# Mutating a nanobody against a Photorhabdus protein

The target was a Fels-1 Propage domain-containing protein from Photorhabdus.

Target sequence: MKTKLIIASLFLLSFPTLATTKAANIFFPVKGVICDKKGKYCADQQGVSVKLTEKHLGKKAAEHLKNEIGDGKDIDFSSFTLSNGVHCENKERKCYKDRYFPRTEVNKEFTQKMYE

Starting nanobody, numbered sequentially along the chain: EVQLVESGGGLVQAGESLRLSCAASGSNTKLYIEGWYRQPPGKQREGVAAIDDGGSITYAESVKGRFAISKANAKNTVYLQMNSLRPEDTAVYYCKVETAFLTYWGQGTQVTVSS

Folding the sequences together gives this model.
Amino acid sequence: MKTKLIIASLFLLSFPTLATTKAANIFFPVKGVICDKKGKYCADQQGVSVKLTEKHLGKKAAEHLKNEIGDGKDIDFSSFTLSNGVHCENKERKCYKDRYFPRTEVNKEFTQKMYE
Amino acid sequence: EVQLVESGGGLVQAGESLRLSCAASGSNTKLYIEGWYRQPPGKQREGVAAIDDGGSITYAESVKGRFAISKANAKNTVYLQMNSLRPEDTAVYYCKVETAFLTYWGQGTQVTVSS
């Protein structure tokens, strides 16, 4: 068996570089507060917040969020989906893998950082 | 700003059918009409049926085989065909829509199924 032609290590090196796309758009400036640079909003246990968005993402993000909210009609501020697909429900004090029902998979890291 | 128009509710007899519709418009961002939730009298809101942009469908076990969700691609509209209705299907039915970050609920349409 000739080991000199095993290219498996080269394929592994290639894949990590493709997998390093930046997913760091989501951060927790303090415990219980989550911000999403791609989504241009921040939220806490009180919900999506213009004030927190201005504080952590700046005035342009806050004005963008204010314009999207408008008069706030029909909006549930306590339920939100992050740009990585993670979905948080303040009333349940949990973040999930996605926004769909039935709830199947808790995202433990986000749940801990938001609610624990 | 997102606008939702729900329709199709009403009062029917057990065994009959209704078709609900939800149309969403008015946002600069892509809209995801997730599907339908309902709130029975004195109970919490529960999921009924969902369909994503790729056509993947989920049903609550209690409605599987009786209800069918579909969408009209060109109209940004989602339908719920409700067949073989039962008194326990009595609820306010809500359309759920999301942008990338905000969750919207329709105002709700009453479905009442008498025995």

All structures and binding effects described here were computed, not measured.

## 1. Y59→M

Binder Y59, in CDR2, only grazed target F101. With methionine there, predicted affinity was essentially unchanged, and the starting design remained the current lead. M59 made no lasting target contact, suggesting that the ring had contributed little.

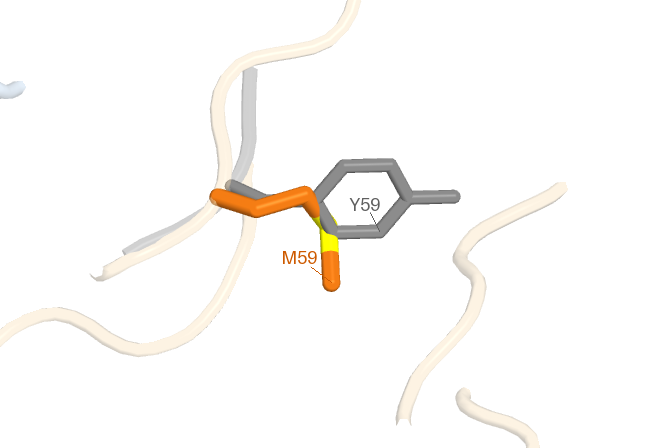
Y59→M, with the old side chain gray and the new one orange; target residues, blue in close-ups, are too distant to appear here. The close-ups each come from a single predicted structure, whose polar contacts are dashed; some don't hold up in repeat predictions, and the text doesn't count them.

## 2. T58→N

Binder T58, also in CDR2, rested against target F101. The mutant scored above the starting design and became the current lead. N58 touched both F101 and P102 of the target, so its longer side chain probably covered this loop better.

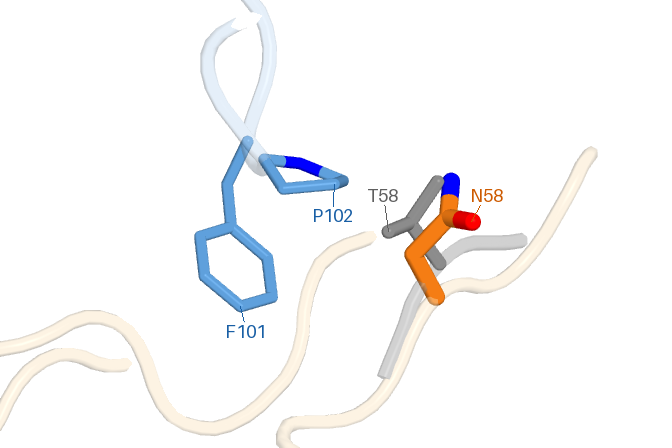
T58→N beside target F101 and P102.

## 3. Y59→K

Binder Y59 still brushed target F101. Lysine scored about level with the current lead and was not kept. K59 made similarly faint contact. Elsewhere, gains and losses may have cancelled: binder K96 formed a salt bridge with target E89, for example, while binder D53 lost its bridge to target R99.

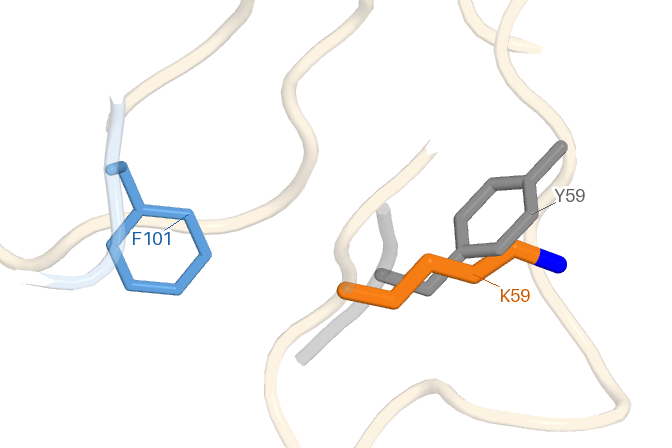
Y59→K near target F101.

## 4. L102→N/Y104→R

In CDR3, binder L102 lay against target V48, E68 and I75, and binder Y104 against target D74 and I75. Predicted affinity decreased sharply, and the pair was dropped. The mutant could not be placed reliably on the target. Polar replacements may have spoiled the hydrophobic packing around target I75, though neither mutation was tested alone.

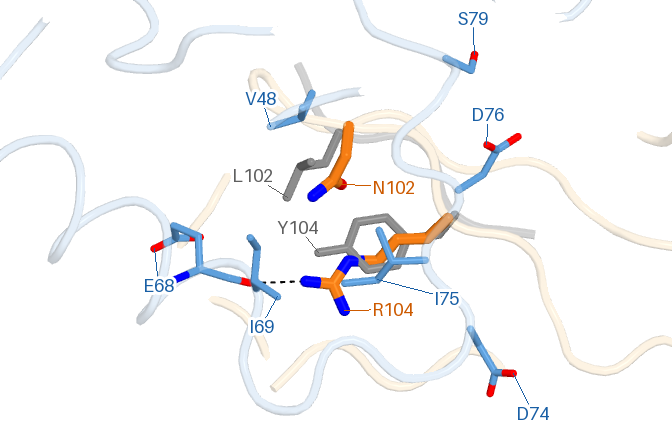
L102→N/Y104→R with target V48, E68, D74 and I75.

## 5. A50→W/F101→Y

Binder A50, in CDR2, touched target F101. The binder's own F101, in CDR3, contacted target Y41 and L65 and shared a backbone hydrogen bond with target T81. This mutant scored far below the current lead and was discarded. No dependable complex emerged. Tryptophan may have been too bulky for alanine's space, but this mutant could not separate the two changes.

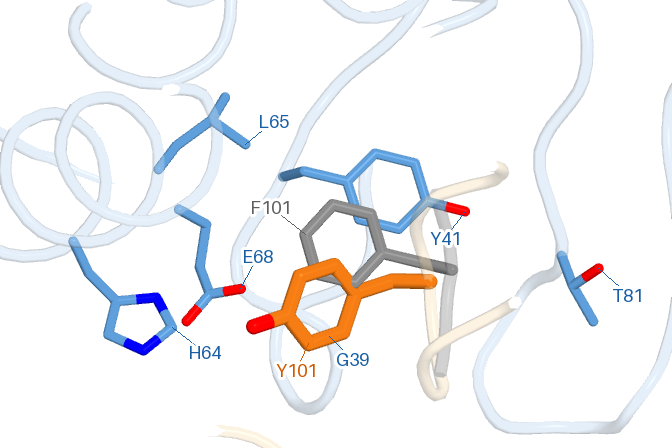
Binder F101→Y with target Y41, L65 and T81.

## 6. N58→L/L102→Y

Binder N58 contacted target F101 and P102, while binder L102 met target V48, E68 and I75. The modelled interaction got much weaker, so neither mutation was retained. The binding geometry was uncertain. Losing the amide at 58, crowding a ring into the leucine site, or both could have been responsible.

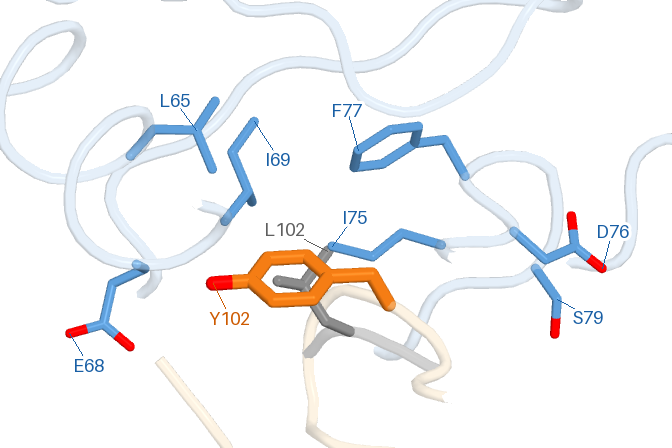
L102→Y among target L65, E68, I69 and I75.

## 7. D52→T/T103→V

Binder D52, in CDR2, leaned on target Y100. Binder T103, in CDR3, packed against and hydrogen-bonded to target D76 and S79. Predicted affinity increased, and both mutations joined the current lead.

T52 still touched target Y100. V103 kept its packing and the backbone bond to target D76 but gave up the bonds to S79. Binder N58 and E98 gained hydrogen bonds to target F101 and T81, respectively. Binder D53 lost polar contacts with target R99 and Y100, and binder F101 lost its bond to T81. Less polar side chains may have been easier to bury, although the credit could not be divided.

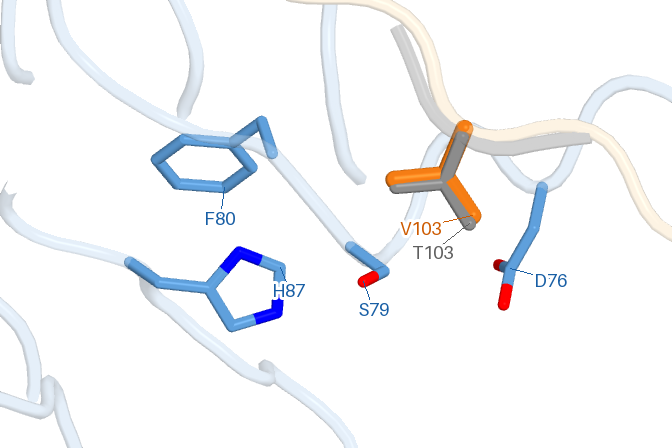
T103→V with target D76, S79, F80 and H87.

## 8. Y32→V

Binder Y32, in CDR1, lay against target R99. The valine mutant scored below the current lead, so tyrosine stayed. V32 scarcely reached R99, and binder D53 lost a backbone bond to target Y100, although binder F101 regained its bond to target T81. A broad aromatic face probably supported the arginine better than a short branched side chain.

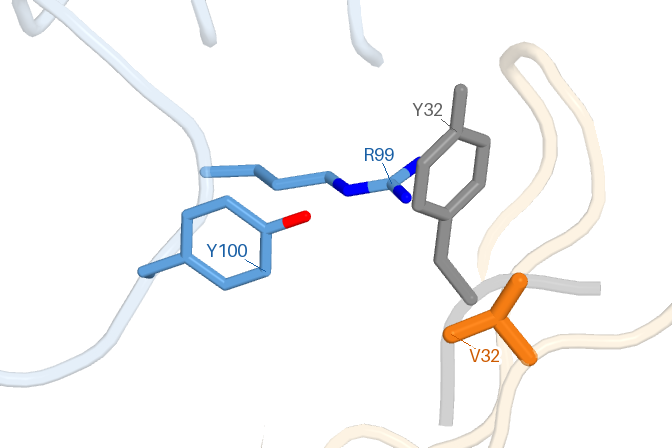
Y32→V beside target R99 and Y100.

## 9. I33→Q

Binder I33, in CDR1, had no persistent contact with the target. With glutamine, the modelled interaction got stronger, and this mutant became the current lead.

Q33 hydrogen-bonded to the backbone of target R99 and packed against Y100. Its amide, able to bond where isoleucine could not, likely explained the gain. Other contacts shifted too: binder L4 and T99 gained backbone bonds to target D74 and R99, respectively, while binder E34 left target Y100 and binder E98 lost its bond to target T81.

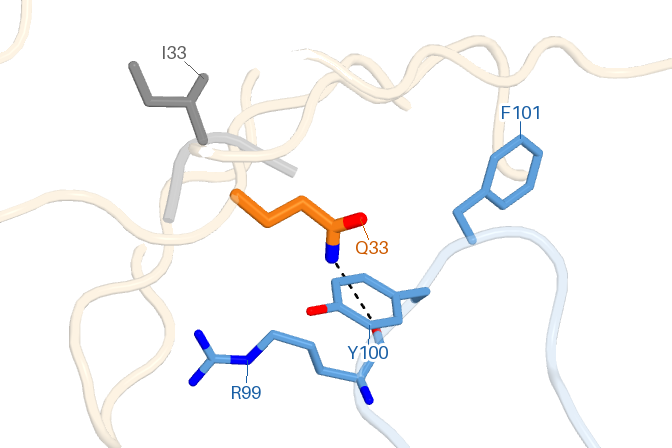
I33→Q with target R99, Y100 and F101.

## 10. Y59→E

Binder Y59 lay just within reach of target F101. Glutamate left predicted affinity about the same and was not adopted. E59 remained peripheral, which probably explained why this position tolerated either charge.

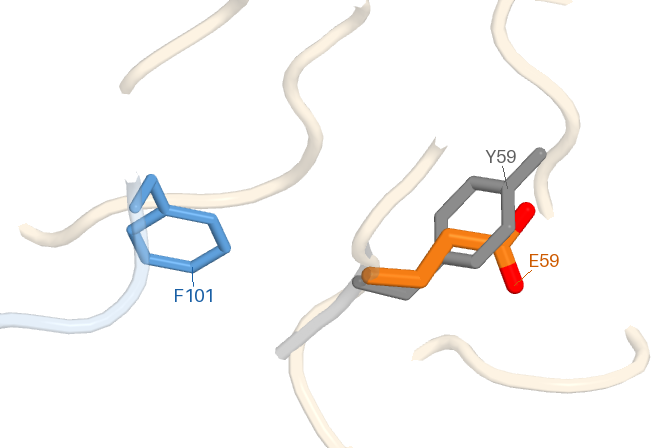
Y59→E near target F101.

## 11. E98→H

Binder E98, in CDR3, packed against target R99 and formed a salt bridge with it. The modelled interaction held steady, and the current lead stood. H98 preserved the packing without the bridge, suggesting that the charge pair was dispensable.

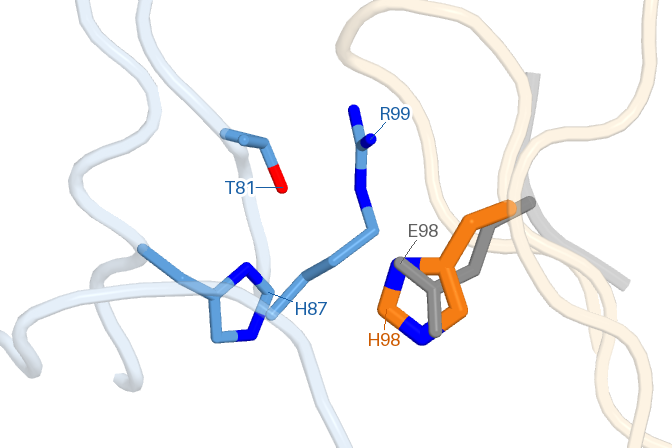
E98→H with target T81, H87 and R99.

## 12. F101→H

Binder F101 touched target Y41 and bonded to target T81 backbone to backbone. Histidine scored on a par with the current lead and was not carried forward. H101 retained these contacts and added a hydrogen bond to target E68, which perhaps only replaced bonds to water.

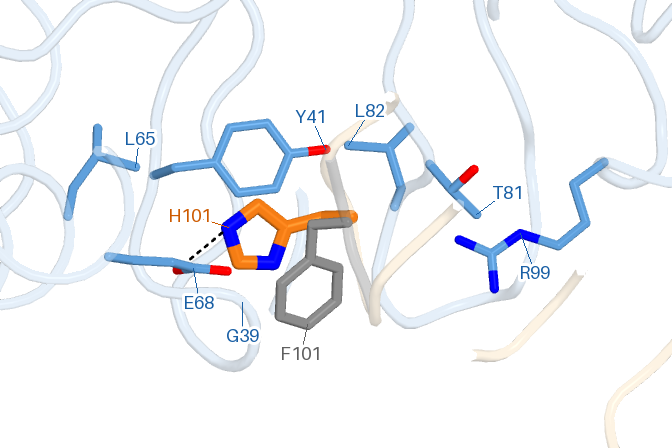
Binder F101→H with target Y41, E68 and T81.

## 13. N58→V/Y59→T

Binder N58 covered target F101 and P102 and hydrogen-bonded to the F101 backbone, while binder Y59 skimmed that same phenylalanine. Predicted affinity decreased, and the pair was rejected. V58 kept only the packing with target F101, and T59 had no stable contact. Given the earlier tolerance at 59, losing asparagine was the likelier cause, though it was not isolated.

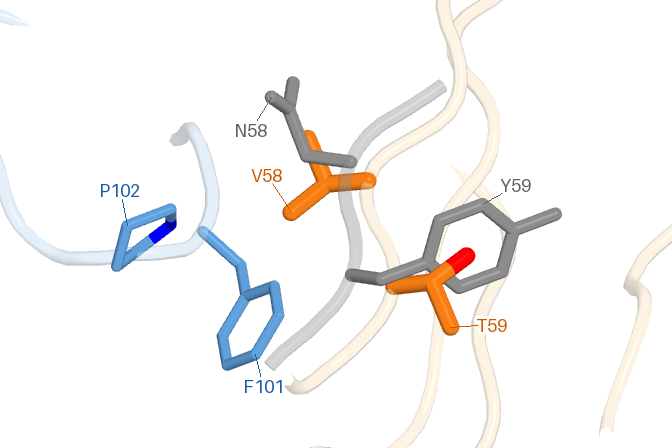
N58→V/Y59→T beside target F101 and P102.

## 14. E98→D

Binder E98 was salt-bridged to target R99. Shortening it to aspartate made little difference to predicted affinity, and glutamate stayed. D98 maintained both the packing and the bridge, so the extra reach appeared unnecessary.

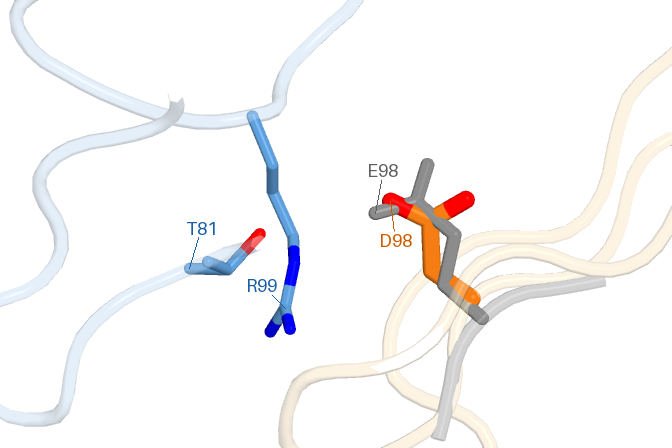
E98→D with target T81 and R99.

## 15. F101→Y

Binder F101 sat against target Y41, its backbone bonded to target T81. The mutant roughly matched the current lead and was set aside. Y101 added contacts with target G39, L82 and S83, possibly offset by binder L102 losing target I75. This tolerance pointed to A50→W as the problem in mutant 5, although the surrounding sequence had since changed.

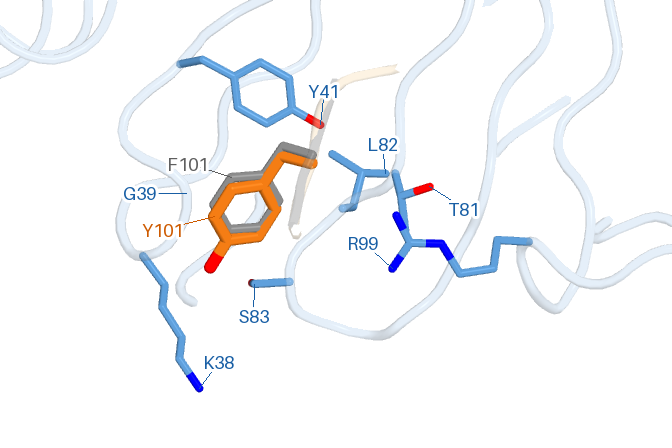
Binder F101→Y with target G39, Y41, T81, L82 and S83.

## 16. Y32→D/L102→R

Binder Y32 supported target R99, and binder L102 touched target I75. The mutant scored far below the current lead and was dropped. Its position on the target was too uncertain to assign contacts. Replacing aromatic and aliphatic packing groups with charges could have harmed either site or both.

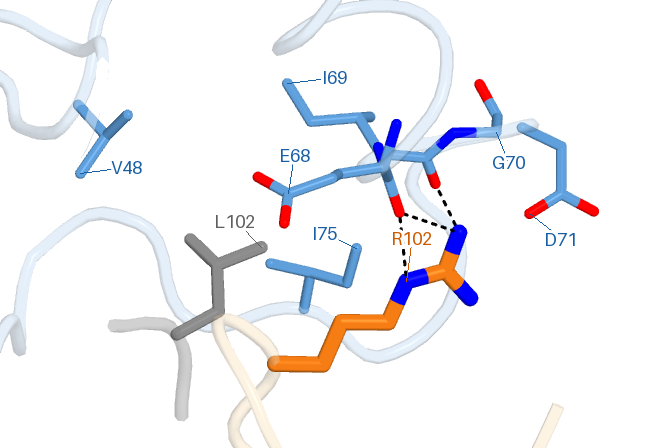
L102→R among target V48, E68, I69 and I75.

## 17. F101→T

Binder F101 still met target Y41 and the backbone of T81. With threonine, the modelled interaction was about as strong, and the current lead was retained. T101 preserved these contacts, suggesting that the backbone bond mattered more here than a ring.

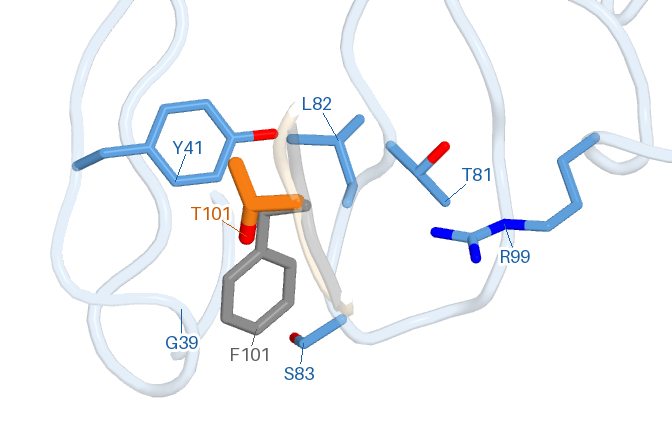
Binder F101→T with target Y41 and T81.

## The best design

Mutant 9, carrying I33→Q/D52→T/T58→N/T103→V, was the best overall. It scored far above the starting design, and its interface was predicted with confidence.

Final sequence: EVQLVESGGGLVQAGESLRLSCAASGSNTKLYQEGWYRQPPGKQREGVAAITDGGSINYAESVKGRFAISKANAKNTVYLQMNSLRPEDTAVYYCKVETAFLVYWGQGTQVTVSS

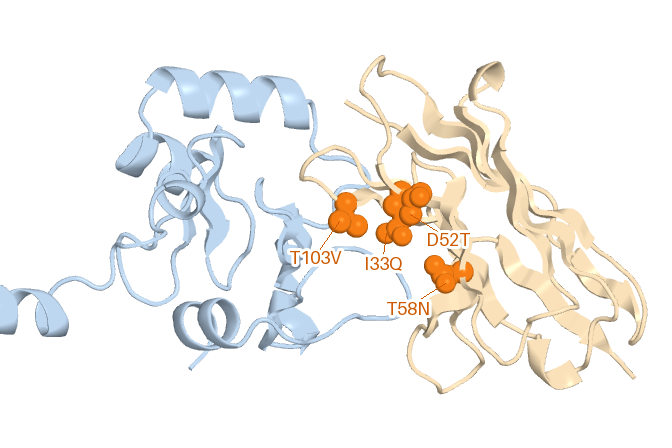
The final complex, with the target pale blue, the binder pale orange and the side chains that differ from the start as orange spheres.

## What this target wanted from a binder

Along the target's R99–P102 loop, the predictions favored packing combined with hydrogen bonds to the backbone. On the binder, that meant an aromatic residue at 32, amides at 33 and 58, and probably a small residue at 50.

Around target D74–S79, they favored hydrophobic packing by binder L102, V103 and Y104, with backbone bonds from V103 and W105. Binder T52 and V103 were supported only as a pair. Binder positions 59, 98 and 101 accepted varied side chains, and extra contacts at 101 brought no predicted gain.

The predictions argued against shrinking binder Y32 and, less directly, against an aliphatic residue at 58 or a bulky one at 50. Replacing binder L102 with a polar, charged or aromatic residue also looked best avoided: every such mutant lost much predicted affinity, though each carried a second mutation.